A tryptophan in a loop of the target, a beta/gamma crystallin domain-containing protein from Actinoallomurus, was the most distinctive residue of the site examined here. The binder was a nanobody of 120 residues, and both chains were numbered sequentially as shown, without an antibody numbering scheme. All structures and binding outcomes were computed predictions, from which experiments might differ.

Target sequence: MISVSRKPIKCAGIIAGAATLFMSLFSGPAFAINDVDCVSSDFLQIWYHDGEHSYESLCFANSGTIFPWGHNTIRWIDKVSTGNNDVIIHDDNRTDVYISRWNIVTYPNRPMATNHLTIQ

Starting nanobody: EVQVVESGGGLVQPGGSLRLSCAASGFNFGSSNALLGWYRQAPGNQHERVAIISSSGRTDYPDSVKGRFTISRDNAKNTGYLQMNSLKSEDTAVYYCAAFDNSSGFDTYWGQGTQVTVSS

In silico complex, binder last:
Amino acid sequence: MISVSRKPIKCAGIIAGAATLFMSLFSGPAFAINDVDCVSSDFLQIWYHDGEHSYESLCFANSGTIFPWGHNTIRWIDKVSTGNNDVIIHDDNRTDVYISRWNIVTYPNRPMATNHLTIQ
Amino acid sequence: EVQVVESGGGLVQPGGSLRLSCAASGFNFGSSNALLGWYRQAPGNQHERVAIISSSGRTDYPDSVKGRFTISRDNAKNTGYLQMNSLKSEDTAVYYCAAFDNSSGFDTYWGQGTQVTVSS
């Protein structure tokens, strides 16, 4: 059982986020969001569980939206380190969570339940 | 046991310079993909991030210190640095070093802080 706390994080840095929509999927360059080896703190890294005591993480680079575990699989997010990425964590049943780059956020009371995320 | 220890704080006149150091022990910056940060807190305020340096050497600064503060790291000495130039009275605060061990899910290591006072 993991106890998590929900803390909104305000970043002092200003990112003028243009909403990066699905348009990059069709006309964009060769860049697309993908999972990468967790070998640099520049990458988006998320720590998650799908049971009582899972302790795994995934890392991502490049802009776009990804369903890391498939469209029908939800994971509970315990910690996010955004690295050099402005990030949206999506939950179909809740308001999106926006986390700007160079932030580390933990969710000890109520982890986010999500199946997809976006690097802007 | 992991420790981070700040040094180099003190009293300095406006326009002066200080160099803060953050010496780590108990983990290795290079092998842990550590993200290092400098934060400051003045009385009555929340912590403010003033510098970040990633494991690949990428840096970020808020506008309030950009151009005046420079973060660096020496992985061989397991030490981070903050060079503070053109100091102003509003830079007066306790400065904290933080090391974020991105190879683990929950470990962030904070020093005890070092006082920087800018006063004529």

In the starting model, this tryptophan, W102, was surrounded by the binder's L35 from CDR1, R49 from the framework, and I52, S54, R58 and D60 from CDR2. CDR1 and CDR2 also met the target loop running from C38 to D42, while CDR3 lay across the strands bearing Q45, Y55, D78, K79, S81 and I104. Each candidate was made from the best design so far, the incumbent, and ranked against it.

When S to K at position 54 was combined with T to Y at position 108, the candidate was predicted to fall far behind the incumbent. The binder's S54 had hydrogen-bonded to target D42 and rested against W102, whereas T108, in CDR3, only grazed target K79. The variant could not be placed reliably. Lysine may have crowded the space beside the tryptophan, but the effects of the swaps could not be separated.

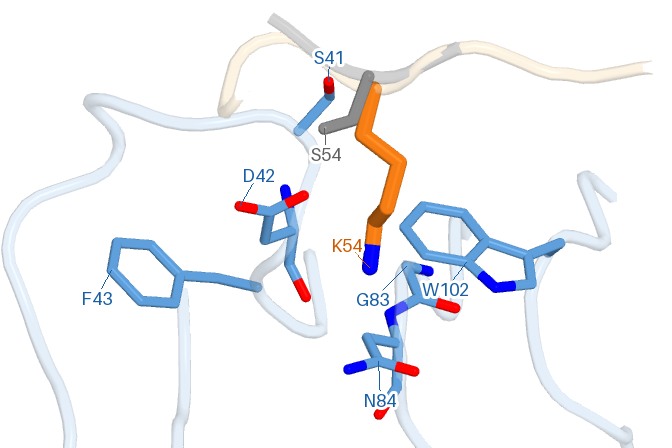
S to K at position 54, overlaid on the earlier pose, with the old side chain in gray, the new in orange, and target residues including D42 and W102 in blue. Only one of the repeated predictions is pictured each time, with dashes for its possible hydrogen bonds; the text goes by what most predictions agree on, which may be fewer bonds.

Predicted affinity for the variant with F to Y at position 106 stayed about the same, and the incumbent was retained. This CDR3 ring exchanged its packing against target Y55 and D78 for contact with W47, and its backbone took over the hydrogen bond to target K79 from binder G105. The strands seemed able to accommodate either aromatic residue.

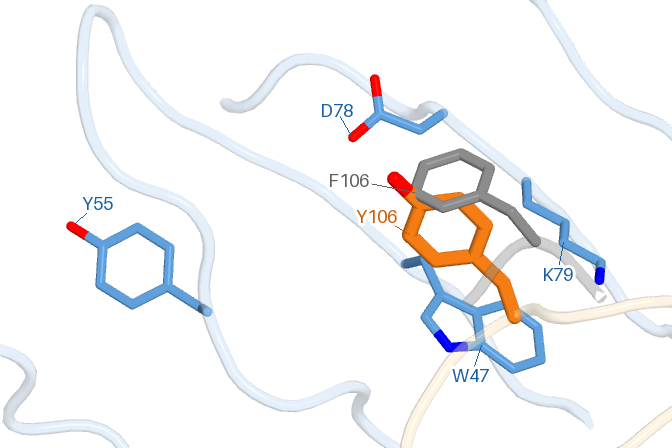
F to Y at position 106, with target W47, Y55, D78 and K79.

With R to K at position 58, the binder was expected to bind about as tightly, so arginine stayed. Lysine preserved this CDR2 position's contact with target W102, lost that with N84 and formed a salt bridge to D42. Either long, positively charged side chain apparently suited a position between an aromatic ring and a carboxylate.

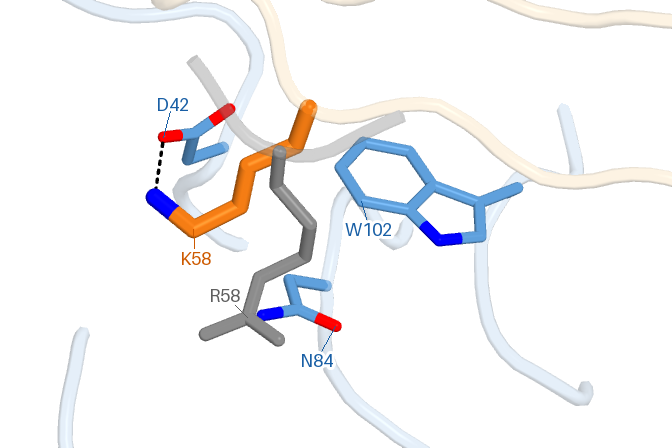
R to K at position 58, with target D42, N84 and W102.

The swap of N to L at position 102 appeared to help modelled binding and was carried forward. In CDR3, the asparagine had hydrogen-bonded to target S81. Leucine instead packed against target S41, W47 and S81, while keeping the backbone hydrogen bond to Q45. Covering part of the W47 ring with a nonpolar side chain probably outweighed the lost polar contacts, which included the bond from binder G105 to target K79.

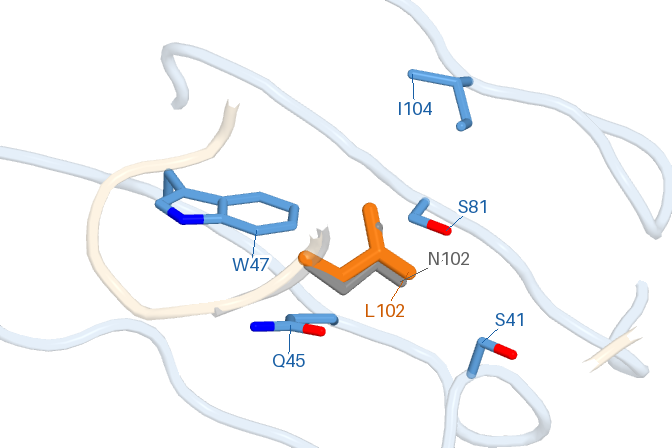
N to L at position 102, with target S41, Q45, W47 and S81.

When F to V at position 100 was tested, it came out far behind the new incumbent in the predictions. The CDR3 phenylalanine had lain against target I104, and with valine no dependable binding arrangement emerged. A short, branched side chain presumably could not replace the broad surface of the ring.

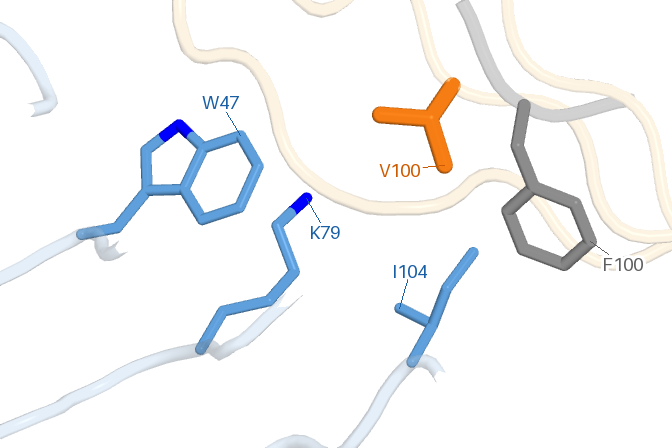
F to V at position 100, with target W47, K79 and I104.

Computed affinity for the candidate carrying D to R at position 60 dropped steeply. The binder's D60 had been part of the CDR2 surface against target W102, and the variant had no trustworthy pose. Arginine may have been too long for that space, or its charge unwelcome near binder R49 and R58 and target R101.

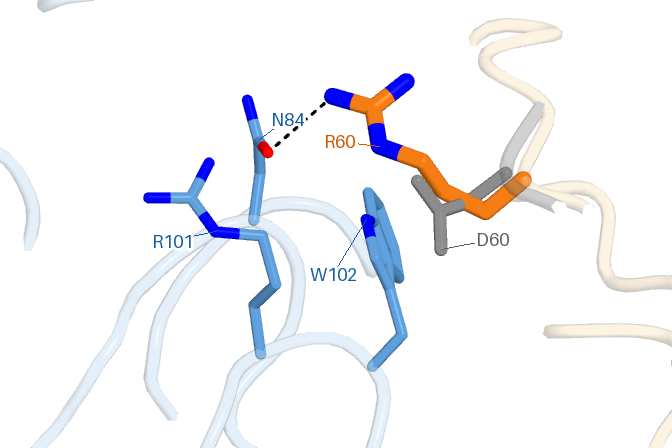
D to R at position 60, with target N84, R101 and W102.

With S to R at position 104, binding was expected to be essentially unchanged, and the swap was not kept. The CDR3 serine had only brushed target W47, and arginine found no lasting partner. A position so loosely engaged could apparently absorb a large change in size and charge.

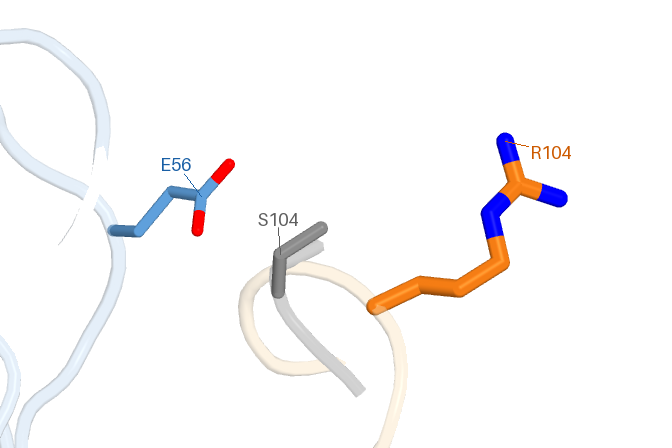
S to R at position 104, with target E56.

Swapping S to R at position 56 seemed neutral for predicted binding, leaving the incumbent in place. This CDR2 residue gave up a hydrogen bond to target D42 and leaned on S40 instead, while binder N33 lost its own contact with that serine. The gains and losses may have roughly cancelled.

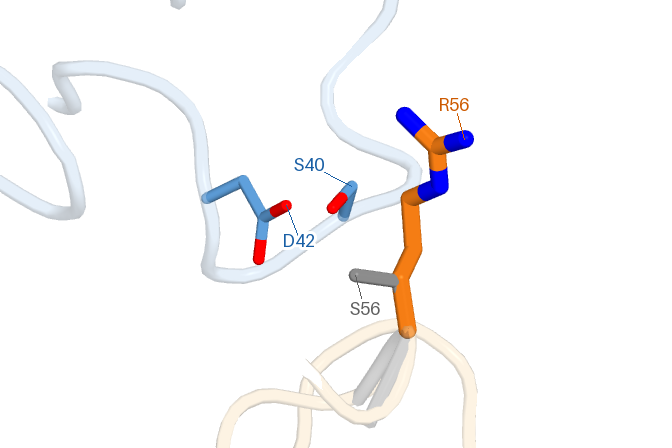
S to R at position 56, with target S40 and D42.

Once L to V at position 35 was introduced, the candidate was predicted to trail the incumbent by a wide margin. From CDR1, leucine had spanned target S41, W102 and I104, linking the loops of the site to a strand. The valine variant could not be positioned with confidence. Since valine is also nonpolar, the loss suggested that reach and shape mattered here.

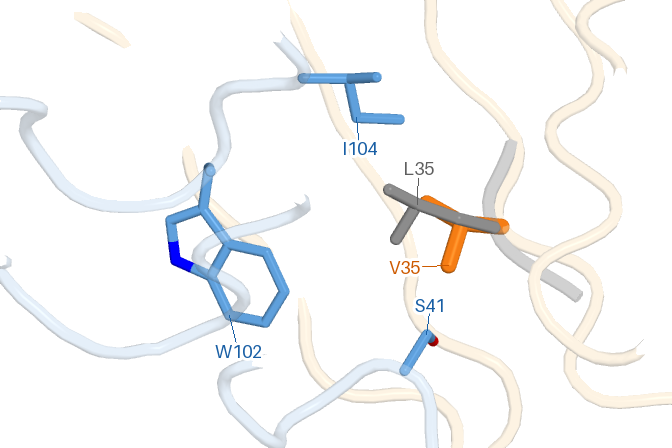
L to V at position 35, overlaid on the earlier pose, with target S41, W102 and I104.

Predicted affinity for the variant with T to D at position 108 went up, and it became the incumbent. Threonine had made no stable contact with the target, whereas aspartate formed a salt bridge to K79. Pairing that lysine with a previously idle CDR3 position was the likely source of the gain, which came despite binder F106 losing contact with target I104.

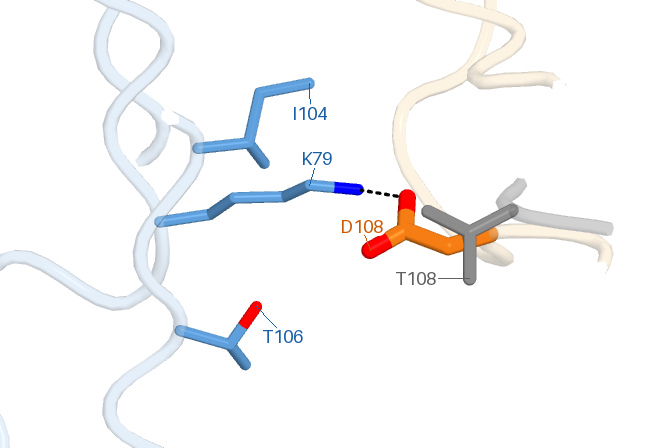
T to D at position 108, with target K79, I104 and T106.

With F to L at position 100, the nanobody was expected to bind far less tightly. Where phenylalanine had packed against target I104, leucine gave no credible model of the complex. Although larger than valine, it is likewise aliphatic, which pointed to a need for the size or flatness of the ring.

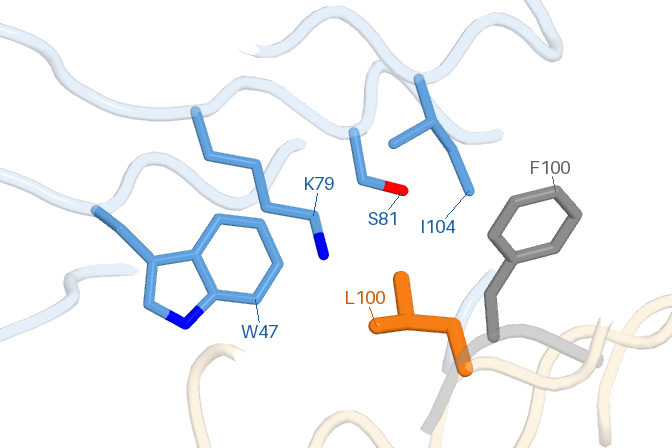
F to L at position 100, with target W47, K79, S81 and I104.

The swap of L to H at position 35 appeared to hurt modelled binding. Histidine still touched target S41 and W102 and added a hydrogen bond to S41, but lacked leucine's contact with I104. Taken with the valine result, this suggested that the position favored a side chain both nonpolar and long enough to fill the space.

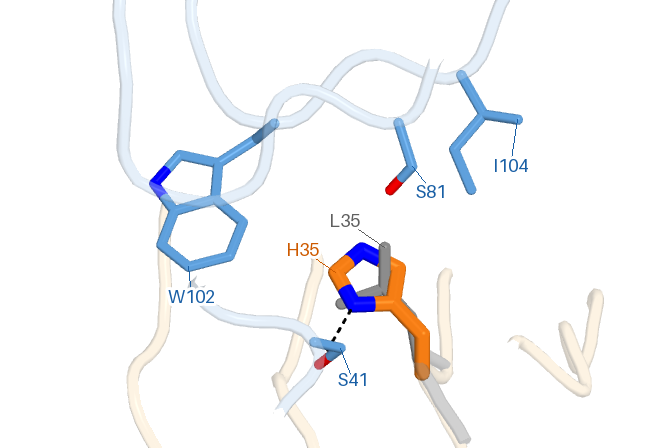
L to H at position 35, with target S41, W102 and I104.

When F to I at position 100 was evaluated, the prediction put it far behind the incumbent. Isoleucine kept the packing against target I104, and the backbone of binder A34 even gained a hydrogen bond to target S41, so the contacts did not explain the loss. The result did agree with the other aliphatic replacements in implying a role for phenylalanine's shape, perhaps in supporting CDR3 itself.

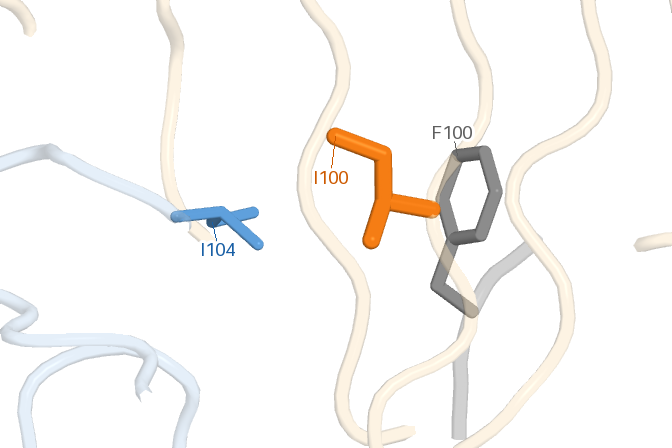
F to I at position 100, with target I104.

Computed affinity for the candidate with R to Y at position 58 went down. In this incumbent, the arginine lay against target D42, N84 and W102 and formed a salt bridge with D42. Tyrosine retained only the W102 contact. Because lysine had made the same salt bridge and been tolerated, the missing positive charge was a plausible cause.

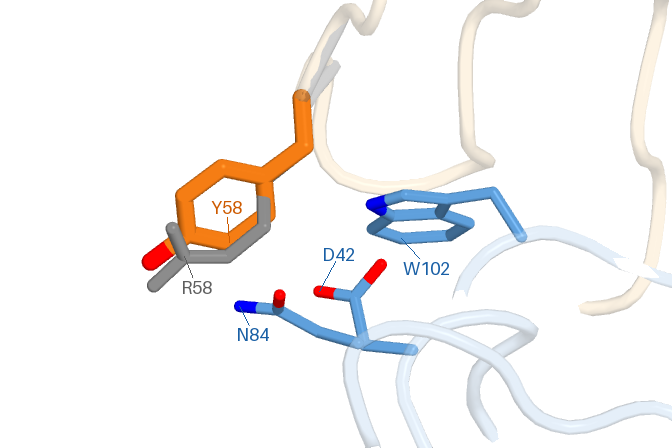
R to Y at position 58, with target D42, N84 and W102.

With N to L at position 33 and S to E at position 55 together, the binder was expected to bind more tightly, and both swaps were adopted. In CDR1, leucine kept the packing against target V39 and S40 without asparagine's hydrogen bond to the S40 backbone. In CDR2, glutamate hydrogen-bonded to the backbone and side chain of target S41, as serine had, though its own backbone no longer took part. Binder S54 and S56 lost their bonds to target D42, and binder L35 its contact with target I104. These contacts offered no clear account of the gain, and this comparison alone could credit neither swap.

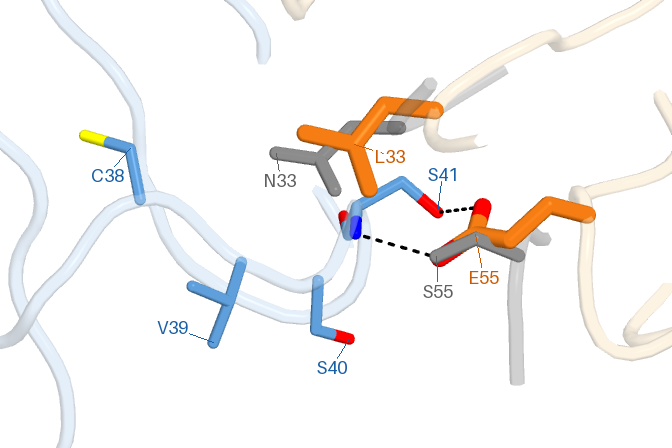
N to L at position 33 and S to E at position 55, with target C38, V39, S40 and S41.

The reverse swap, E to S at position 55, seemed to weaken predicted binding, so glutamate remained. Serine recovered its backbone bond to target S41, and the contacts of binder L35 with target I104 and binder S54 with target D42 returned. However, binder R58 lost its salt bridge to target D42, and binder F106 its backbone bond to target K79. Glutamate therefore contributed in the presence of L33, possibly by favoring a seating of the nanobody that allowed those interactions.

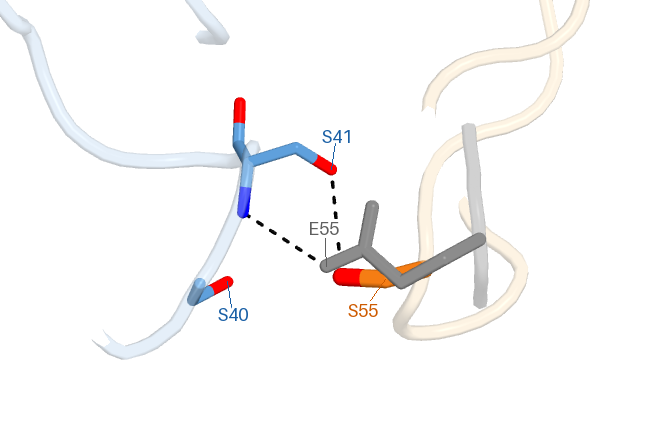
E to S at position 55, with target S40 and S41.

When S to Y at position 54 was tested, it was predicted to finish far behind the incumbent. The serine had sat directly against target W102, and no convincing pose was found with tyrosine. This suggested too little room for a large side chain, consistent with the earlier candidate that carried lysine here alongside another swap.

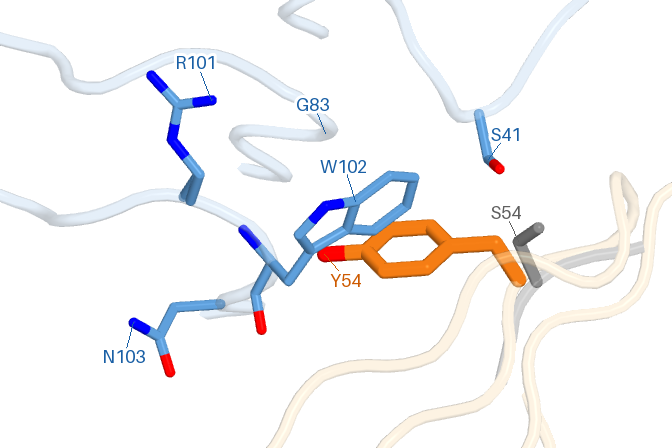
S to Y at position 54, overlaid on the earlier pose, with target S41, R101, W102 and N103.

With L to H at position 35 and I to V at position 52, binding was expected to be much weaker, and the incumbent stood. Both original residues had packed against target W102, with L35 also touching target S41, and the variant's placement was uncertain. Histidine alone had been unfavorable in an earlier incumbent. Shortening I52 may have further loosened the packing around the tryptophan, although that swap was never examined separately.

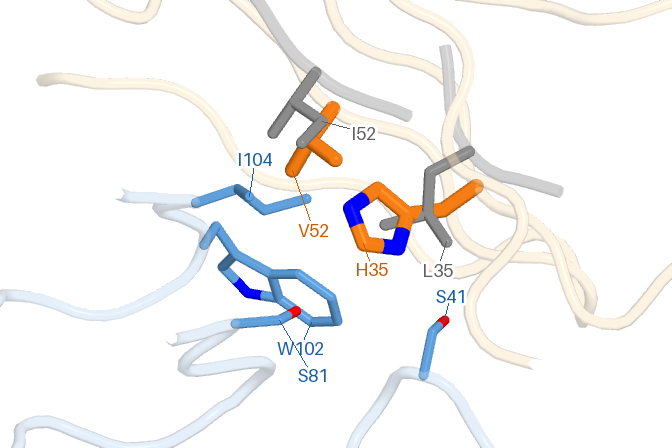
L to H at position 35 and I to V at position 52, with target S41, W102 and I104.

The best design overall thus combined N to L at position 33, S to E at position 55, N to L at position 102 and T to D at position 108. Its predicted binding ranked far above that of the starting nanobody, and its interface was modelled with moderate confidence.

Final nanobody: EVQVVESGGGLVQPGGSLRLSCAASGFNFGSSLALLGWYRQAPGNQHERVAIISESGRTDYPDSVKGRFTISRDNAKNTGYLQMNSLKSEDTAVYYCAAFDLSSGFDDYWGQGTQVTVSS

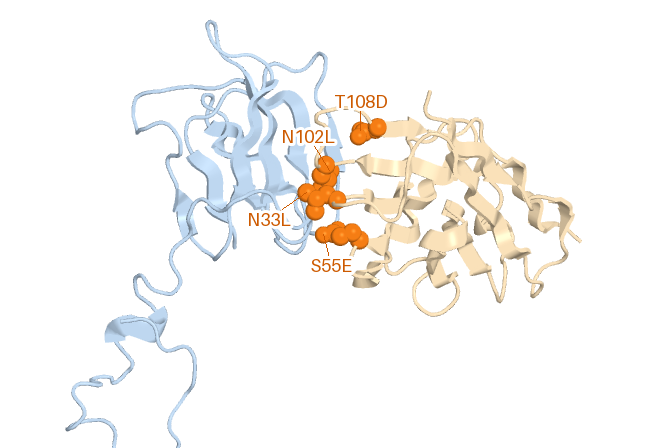
The whole final complex, with the target in pale blue, the binder in pale orange, and side chains that differ from the start as orange spheres.

Taken together, the predictions favored a binder that fitted closely around target W102, with leucine at position 35, a small residue at 54 and aspartate rather than arginine at 60. Binder I52 and R49 completed that surface, though neither was varied alone. Over the strands, they favored phenylalanine at 100 against target I104 and leucine at 102 against target W47, with either phenylalanine or tyrosine at 106. The preferred charged residues each had a specific partner: a positive side chain at 58 for target D42, glutamate at 55 for target S41, and aspartate at 108 for target K79. Leucine at 33 was compatible with the target's V39 and S40, but its separate contribution remained unknown, and arginine at 56 or 104 brought no evident benefit. The changes to avoid, according to the models, were bulk at 54, a shorter or polar residue at 35, loss of the charge at 58, arginine at 60, and an aliphatic substitute for the ring at 100.